Designing a minibinder for a bacterial phosphohydrolase

Target phosphohydrolase: MSYITTFTGKHFDPIHPVPEKIDMKDIAHALSLICRANGHTRFFYSVAQHSITCCKEAKTRRLSNRIQLGCLLHDSSEAYMSDVTRPIKAKLTEYLKFEDHLQNMIWNHFISEPLSDTEKKAIFEIDDEMLSYEFIHLLPESISDDYKFILSRPTLEFINPTIVEDEFINLASGIHL

Starting binder, 64 residues: MPPRTFAEAFREAAGRYSSRERRRQFVRKLRELLEAGLFPSDDARRDFVRALGEVIAELERRDR

Computed backbone of the complex, before any changes:
Amino acid sequence: MSYITTFTGKHFDPIHPVPEKIDMKDIAHALSLICRANGHTRFFYSVAQHSITCCKEAKTRRLSNRIQLGCLLHDSSEAYMSDVTRPIKAKLTEYLKFEDHLQNMIWNHFISEPLSDTEKKAIFEIDDEMLSYEFIHLLPESISDDYKFILSRPTLEFINPTIVEDEFINLASGIHL
Amino acid sequence: MPPRTFAEAFREAAGRYSSRERRRQFVRKLRELLEAGLFPSDDARRDFVRALGEVIAELERRDR
């Protein structure tokens, strides 16, 4: 058996994905229920919450709508492949190939022209900077308020996954390319 | 809720850094963003430049 059953009832094969089975509702739902940091944060903090904060940071920097949506969807492959910790993922060569293929397929599905290297660089820089901000505020050890760089400075708190899911969908639908 | 201006965003973010070195790093990153030139309009770029000058002046007063 080579598929998973998604929230909207699609039979999705993550090894051989097809764009017609990609659905924003499935992405928003799944990501709102997948924890960040393998669950080691002080409270449940989802991949969807992280994606929203990256999108809002891009918006605060007044970056293009392409970069904003790119930020919102930058971890969207995890809706179909789960979130694997970076030290382990780095040793899983075939997983990385499948992940890269699926991630680009999802981006291209919602963003008609492929993201340029410059646009991807901006997205990944925001991701790295937001990760630093999140670890200061979400990890159990007390850490100073010093972090790399973030303009938006989101309040990081528990938010009911249903509310997070709705916000993810609303942001995606409100960004017009 | 009205969008924050660059001036508001820069002041609020800069005010949270606890050390002079971190505030210098913050300004350096703002200059890098300006150099990257990924603004949607000339007006946005102009607003960014104005806000950058304002936050630099504010931080110089604070860090003297």
């Amino acid at each position: 058996m080579s598929y998973i059953t998604t929230f909207t009832g699609k039979h999705f094969d993550p090894i051989h994905p097809v764009p017609e089975k990609i659905d924003m509702k499935d992405i928003a739902h799944a990501l709102s229920l997948i924890c960040r940091a393998n669950g080691h944060t002080r409270f449940f903090y989802s991949v969807a919450q992280h994606s929203i904060t990256c999108c809002k940071e891009a918006k605060t920097r007044r970056l293009s709508n392409r970069i904003q949506l790119g930020c919102l969807l930058h971890d969207s492959s995890e809706a179909y492949m789960s979130d694997v910790t970076r030290p382990i993922k780095a040793k899983l060569t075939e997983y990385l190939k499948f992940e890269d293929h699926l991630q680009n397929m999802i981006w291209n599905h919602f963003i008609s022209e492929p993201l340029s290297d410059t646009e991807k660089k901006a997205i990944f820089e925001i991701d790295d900077e937001m990760l630093s901000y999140e670890f200061i505020h979400l990890l159990p050890e007390s850490i100073s308020d010093d972090y790399k760089f973030i303009l938006s400075r989101p309040t990081l708190e528990f938010i009911n996954p249903t509310i997070v899911e709705d916000e993810f969908i609303n942001l995606a639908s409100g960004i017009h390319l | 809720m009205p969008p924050r201006t660059f001036a508001e965003a820069f002041r609020e973010a800069a005010g949270r850094y606890s050390s002079r070195e971190r505030r210098r790093q913050f300004v350096r990153k703002l200059r890098e963003l300006l150099e990257a030139g990924l603004f949607p309009s000339d007006d946005a770029r102009r607003d960014f430049v104005r806000a950058l000058g304002e936050v630099i002046a504010e931080l110089e007063r604070r860090d003297r």

The site combines a target loop, D146 to R153, with a neighbouring surface that includes R61, R62, T118, E125 and E129. The binder's first two helices meet the loop's hydrophobic F149 and L151, and its third reaches target R62. Structures and outcomes alike are computed predictions, with no lab measurement behind them. Each round changes binder residues in the working design, the best so far.

Round 1 is R16->N + L30->I. R16 in helix 1 lies against the likewise positive target R153, and L30 in helix 2 against target F149. The pair appears to impair predicted binding greatly and is dropped. No reliable placement emerges; lost reach at 16 or awkward branching at 30 could be responsible.

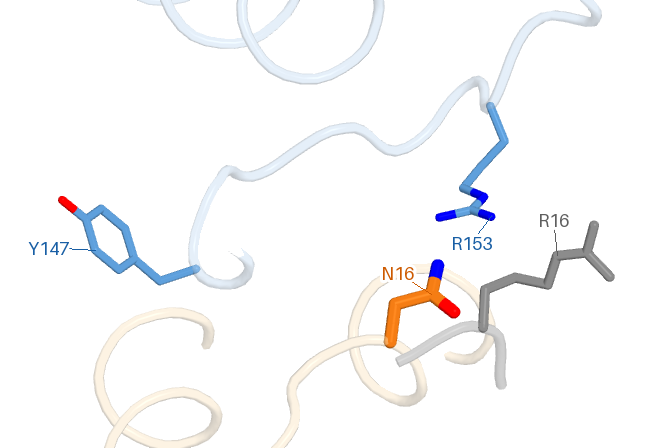
R16->N near target Y147 and R153, with the old side chain gray, the new one orange and target residues blue. In every panel, a dashed line is a polar contact in that particular model; the description keeps to bonds found in a majority of the models.

Round 2 is S18->V + R22->K. Loop residue S18 hydrogen-bonds to target D146, and R22 in helix 2 forms a salt bridge with it. If these are introduced, the forecast is severe impairment. The binder's position becomes uncertain. Valine lacks serine's hydroxyl and lysine offers fewer hydrogen bonds than arginine, so the hold on D146 may suffer.

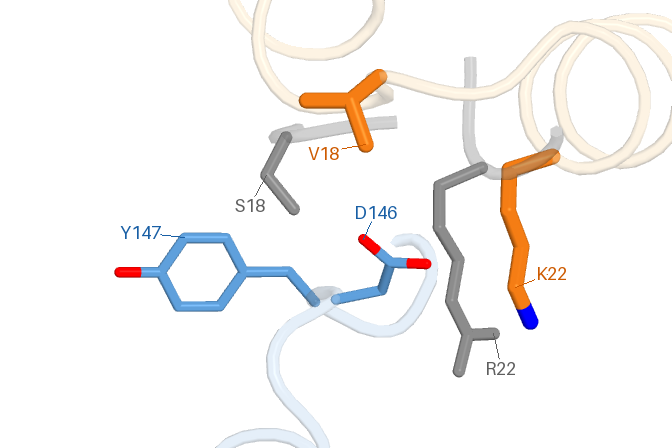
S18->V + R22->K near target D146 and Y147.

Round 3 is S19->T + L38->E, both in loops. S19 grazes target D146, while L38 rests on target T118. The variant is predicted to rank far below the working design. Its contacts are unresolved, but glutamate may be a poor substitute in leucine's partly nonpolar surroundings.

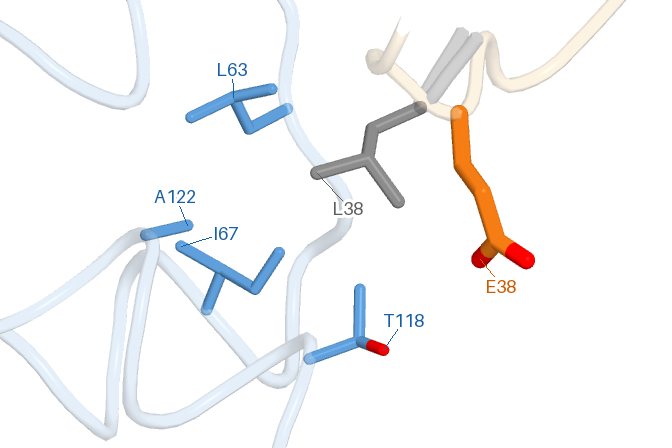
L38->E near target L63, I67, T118 and A122.

Round 4 is R4->L + F6->Y. Loop residue R4 hydrogen-bonds to the backbone of target S152, and F6 in helix 1 lies against target R61 and R62. The pair shifts predicted binding favorably and enters the working design. Y6 keeps that packing and adds a hydrogen bond to the R61 backbone, while L4 only brushes R62. Binder E12 gains a salt bridge with target R153, and binder R16 leaves R153 to bond with the backbone of target I150 and S152. These polar links may explain the gain, though neither change is isolated.

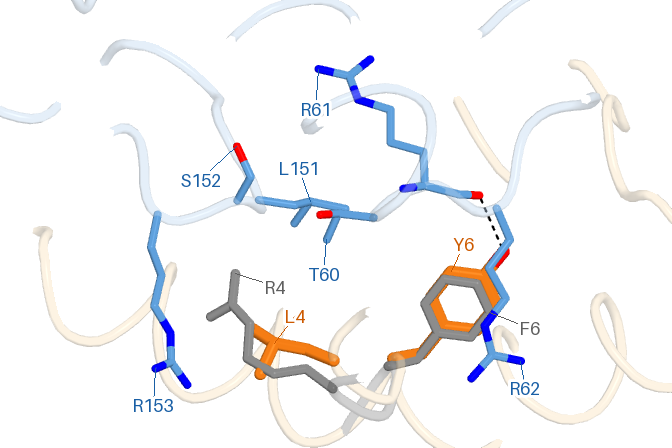
R4->L + F6->Y near target R61, R62, S152 and R153.

Round 5 is A9->L + K29->V. A9 in helix 1 skims target T60 and L151. K29 in helix 2, close to target R61, lies on target F149 and forms salt bridges with target E125 and E129. The changes appear to weaken modelled binding sharply. No dependable pose remains. Valine cannot make those bridges, and leucine may crowd position 9.

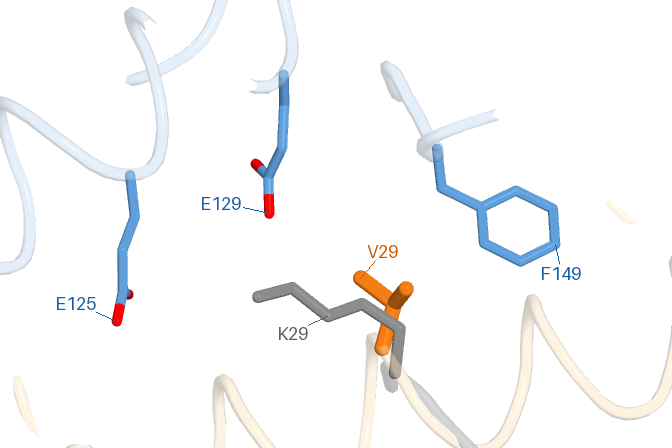
K29->V near target E125, E129 and F149.

Round 6 is K29->E + A44->E, reversing that lysine's charge and replacing a helix 3 alanine with no steady target contact. With these introduced, the computed verdict is impairment. The binder docks differently, its E29 grazing target K148 and its E44 pairing with target R153. Repulsion from target E125 and E129 plausibly disfavors the earlier pose.

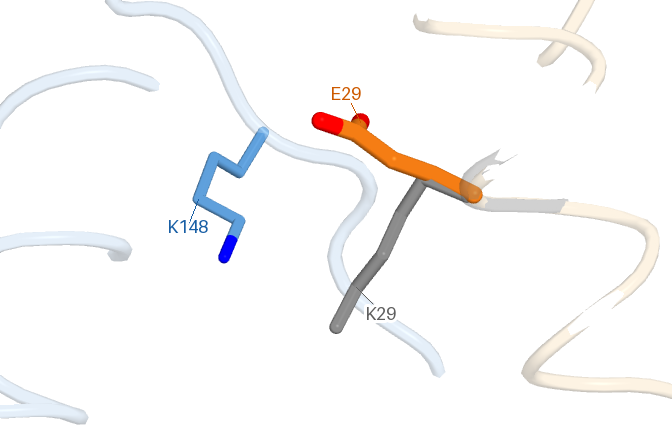
K29->E near target K148.

Round 7 is Y17->R + L30->M. Loop residue Y17 rests on target Y147, and L30 on target F149. The binder is expected to rank far below the working design. R17 bonds to the backbone of target D146 and Y147, and M30 contacts target K148 and F149. The pose shifts, however, and binder Y6 leaves target R61 and R62 for F149, a loss the new contacts seemingly cannot offset.

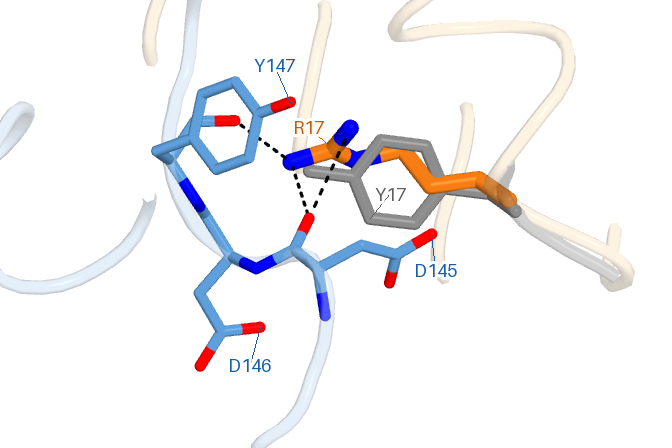
Y17->R near target D145, D146 and Y147.

Round 8 is K29->E + A44->L, again replacing the partner of target E125 and E129 and the unengaged alanine. Predicted binding shifts very unfavorably. No trustworthy pose results. Every replacement of K29 removes its positive charge, a likely common cause, although each comes with a second change.

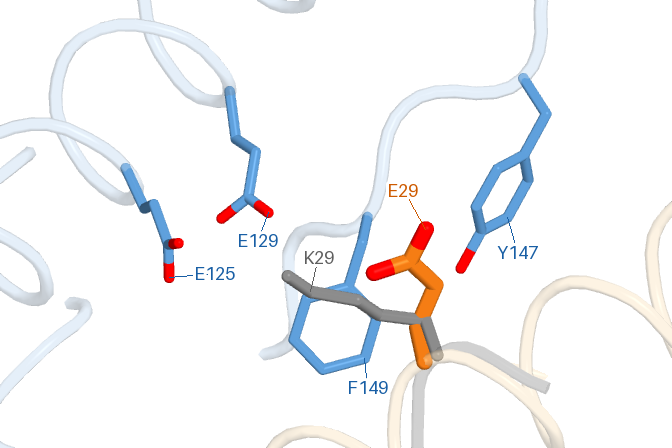
K29->E near target E125, E129 and F149.

Round 9 is E12->D + R16->Y, both in helix 1. E12 pairs with target R153, and R16 bonds to the backbone of target I150 and S152. The changes appear to impair predicted binding. D12 keeps the salt bridge, while Y16 hydrogen-bonds to target H137 and lies against target Y147 and R153. The lost backbone bonds may be worth more than these replacements.

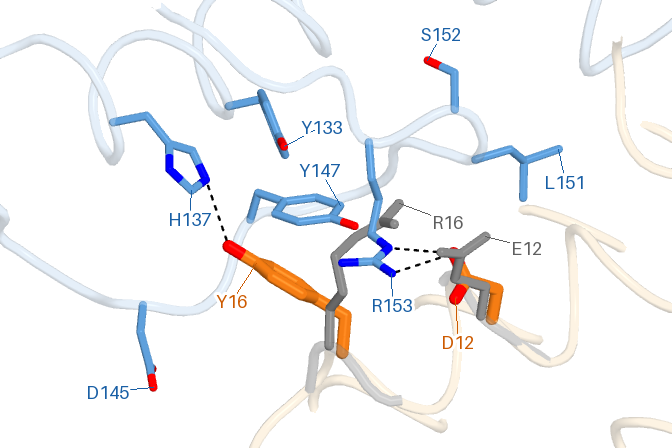
E12->D + R16->Y near target H137, Y147, S152 and R153.

Round 10 is Q25->E + L33->F, both in helix 2. Q25 brushes target Y147, and L33 sits against target F149. If both are introduced, the forecast is essentially no change, so neither is kept. E25 meets target K148, and F33 spans target R61, L63 and F149. Binder K29 loses its salt bridges, perhaps cancelling the extra packing.

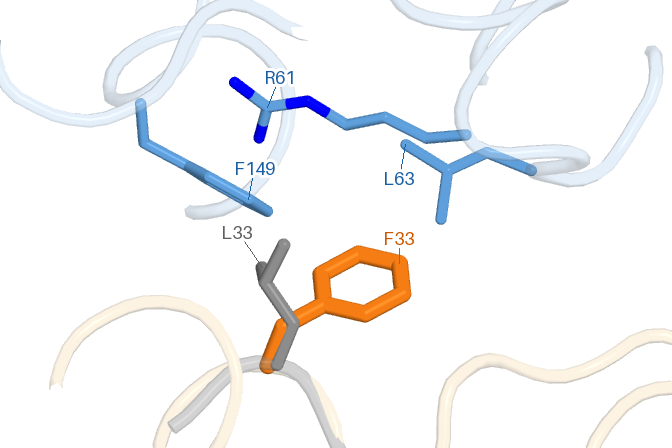
L33->F near target R61, L63 and F149.

Round 11 is Q25->E + L33->D, at the same positions beside target Y147 and F149. The variant is predicted to rank far below the working design. It cannot be placed reliably. Only position 33 differs from round 10, which suggests that a short acidic side chain is ill suited to covering F149.

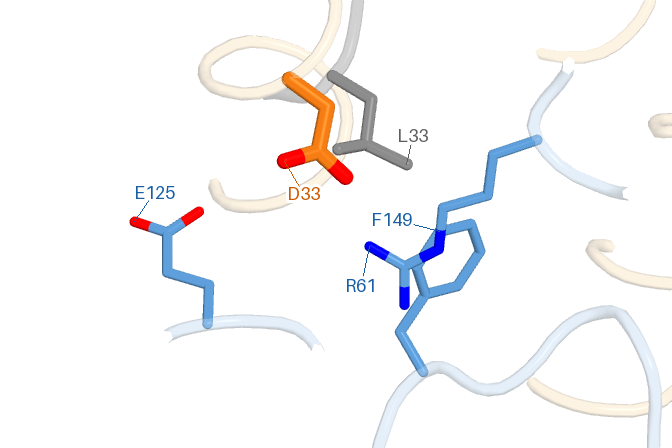
L33->D near target R61, E125 and F149.

Round 12 is E12->Q + L38->D. E12 pairs with target R153, and L38 touches target T118. The changes move modelled binding steeply downward. The pose is unresolved. Glutamine cannot form the salt bridge, and an acid at 38 is suspect, as in round 3.

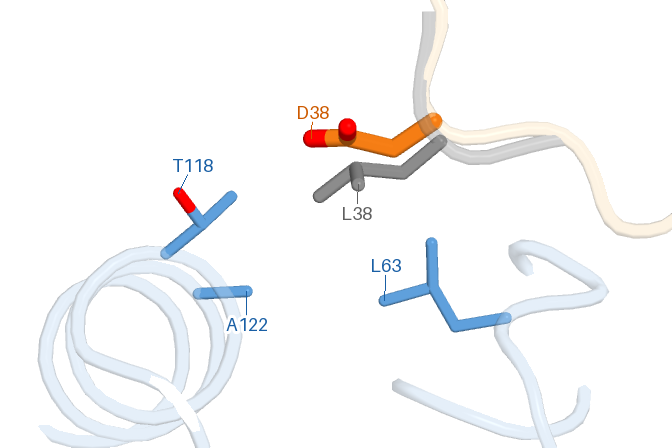
L38->D near target L63, T118 and A122.

Round 13 is R16->M + Y17->N. R16 bonds to the target loop's backbone, and Y17 leans on target Y147. Together they appear to reduce predicted binding greatly. No clear docking emerges, possibly because methionine cannot donate those hydrogen bonds and asparagine offers no aromatic face.

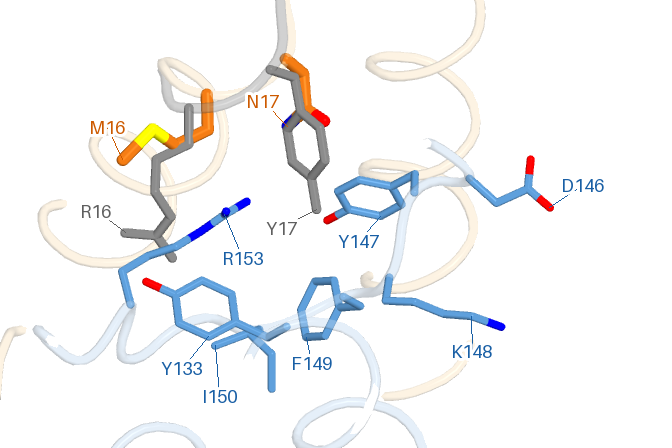
R16->M + Y17->N near target Y147, K148, I150 and R153.

Round 14 is L4->R + Q25->E, at residues that lightly touch target R62 and Y147 respectively. With these introduced, the computed verdict is severe impairment. The placement is uncertain, and such light contacts do not explain why. Round 10 tolerates E25, so suspicion leans toward the restored arginine.

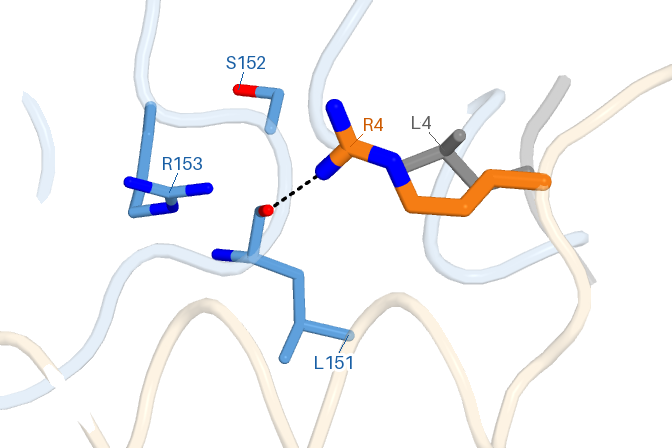
L4->R near target L151, S152 and R153.

Round 15 is Q25->E + P40->L. Q25 grazes target Y147, and P40, in the loop before helix 3, rests on target R62. The binder is predicted to rank far above the working design, and both changes are kept. E25 has no steady contact. L40 lies against target S64 and makes a backbone-to-backbone hydrogen bond with R62, while binder L38 makes another with S64. Binder A44 now meets R62, and binder R16 meets Y147. Unlike proline, leucine has a backbone NH to donate, making position 40 the likelier source of the gain, though it is not tested alone.

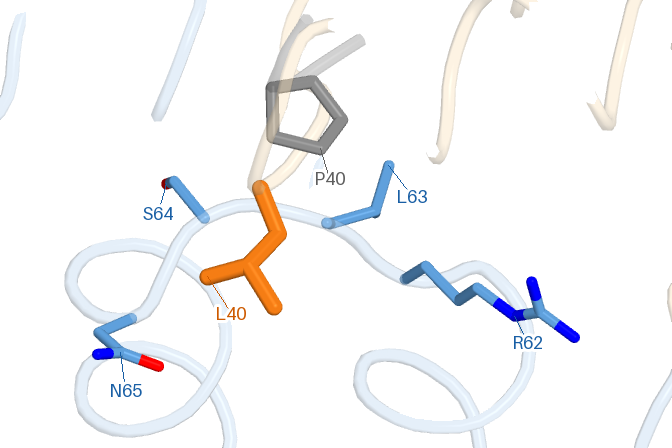
P40->L near target R62, L63, S64 and N65.

Round 16 is F10->Y + E12->R. In helix 1, F10 covers target L151 and E12 pairs with target R153. The changes shift predicted binding very unfavorably. Y10 touches target F149 and L151, but R12 finds no steady partner, binder R16 sits near the like charge of R153, and binder K29 loses its bridge to target E125. Charge reversal beside R153 is a plausible cause, though the added hydroxyl may contribute.

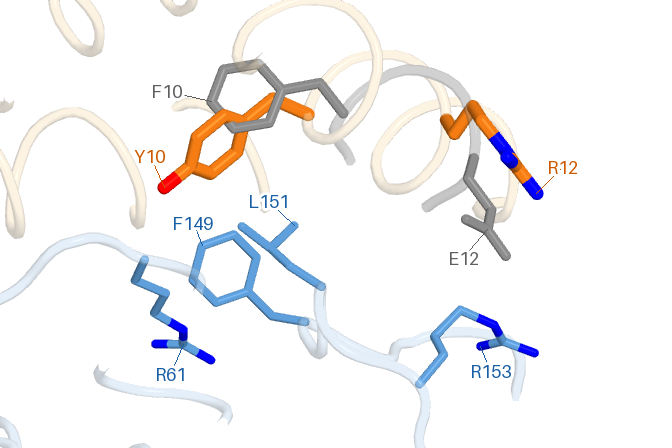
F10->Y + E12->R near target R61, F149, L151 and R153.

The best design, predicted to bind far better than the start, carries R4->L + F6->Y + Q25->E + P40->L: MPPLTYAEAFREAAGRYSSRERRREFVRKLRELLEAGLFLSDDARRDFVRALGEVIAELERRDR

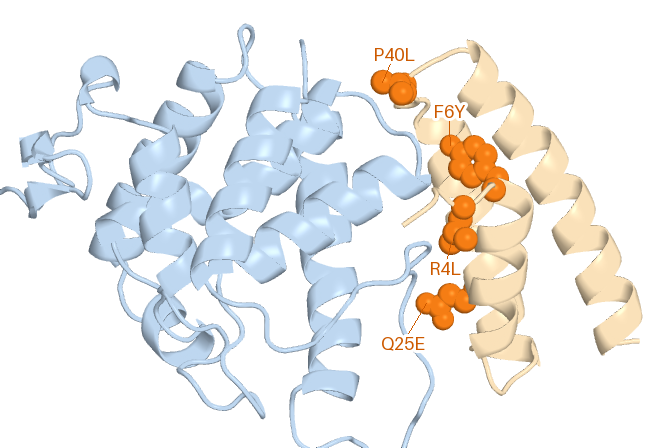
The final complex, with the target pale blue, the binder pale orange and side chains that differ from the start as orange spheres.

The predictions favor a hydrophobic binder face, with A9, F10, F26, L30 and L33 covering target F149 and L151. Around it they favor complementary charges: binder K29 for target E125 and E129, binder E12 for target R153, and the untested binder D47 for target R62. Binder S18 and R22 supply polar groups near target D146, binder Y17 an aromatic ring for target Y147, and binder R16 a long donor for the target loop's backbone. Along target R61 to S64, the preferred binder has tyrosine at 6 and leucines at 38 and 40, whose backbones pair with the target's.

Because the changes come in pairs, single-position lessons remain inferences. The predictions disfavor acids at binder positions 29, 33 and 38, loss of the negative charge at 12, and replacement of R16 or Y17. They also lean away from arginine at 4 and proline at 40.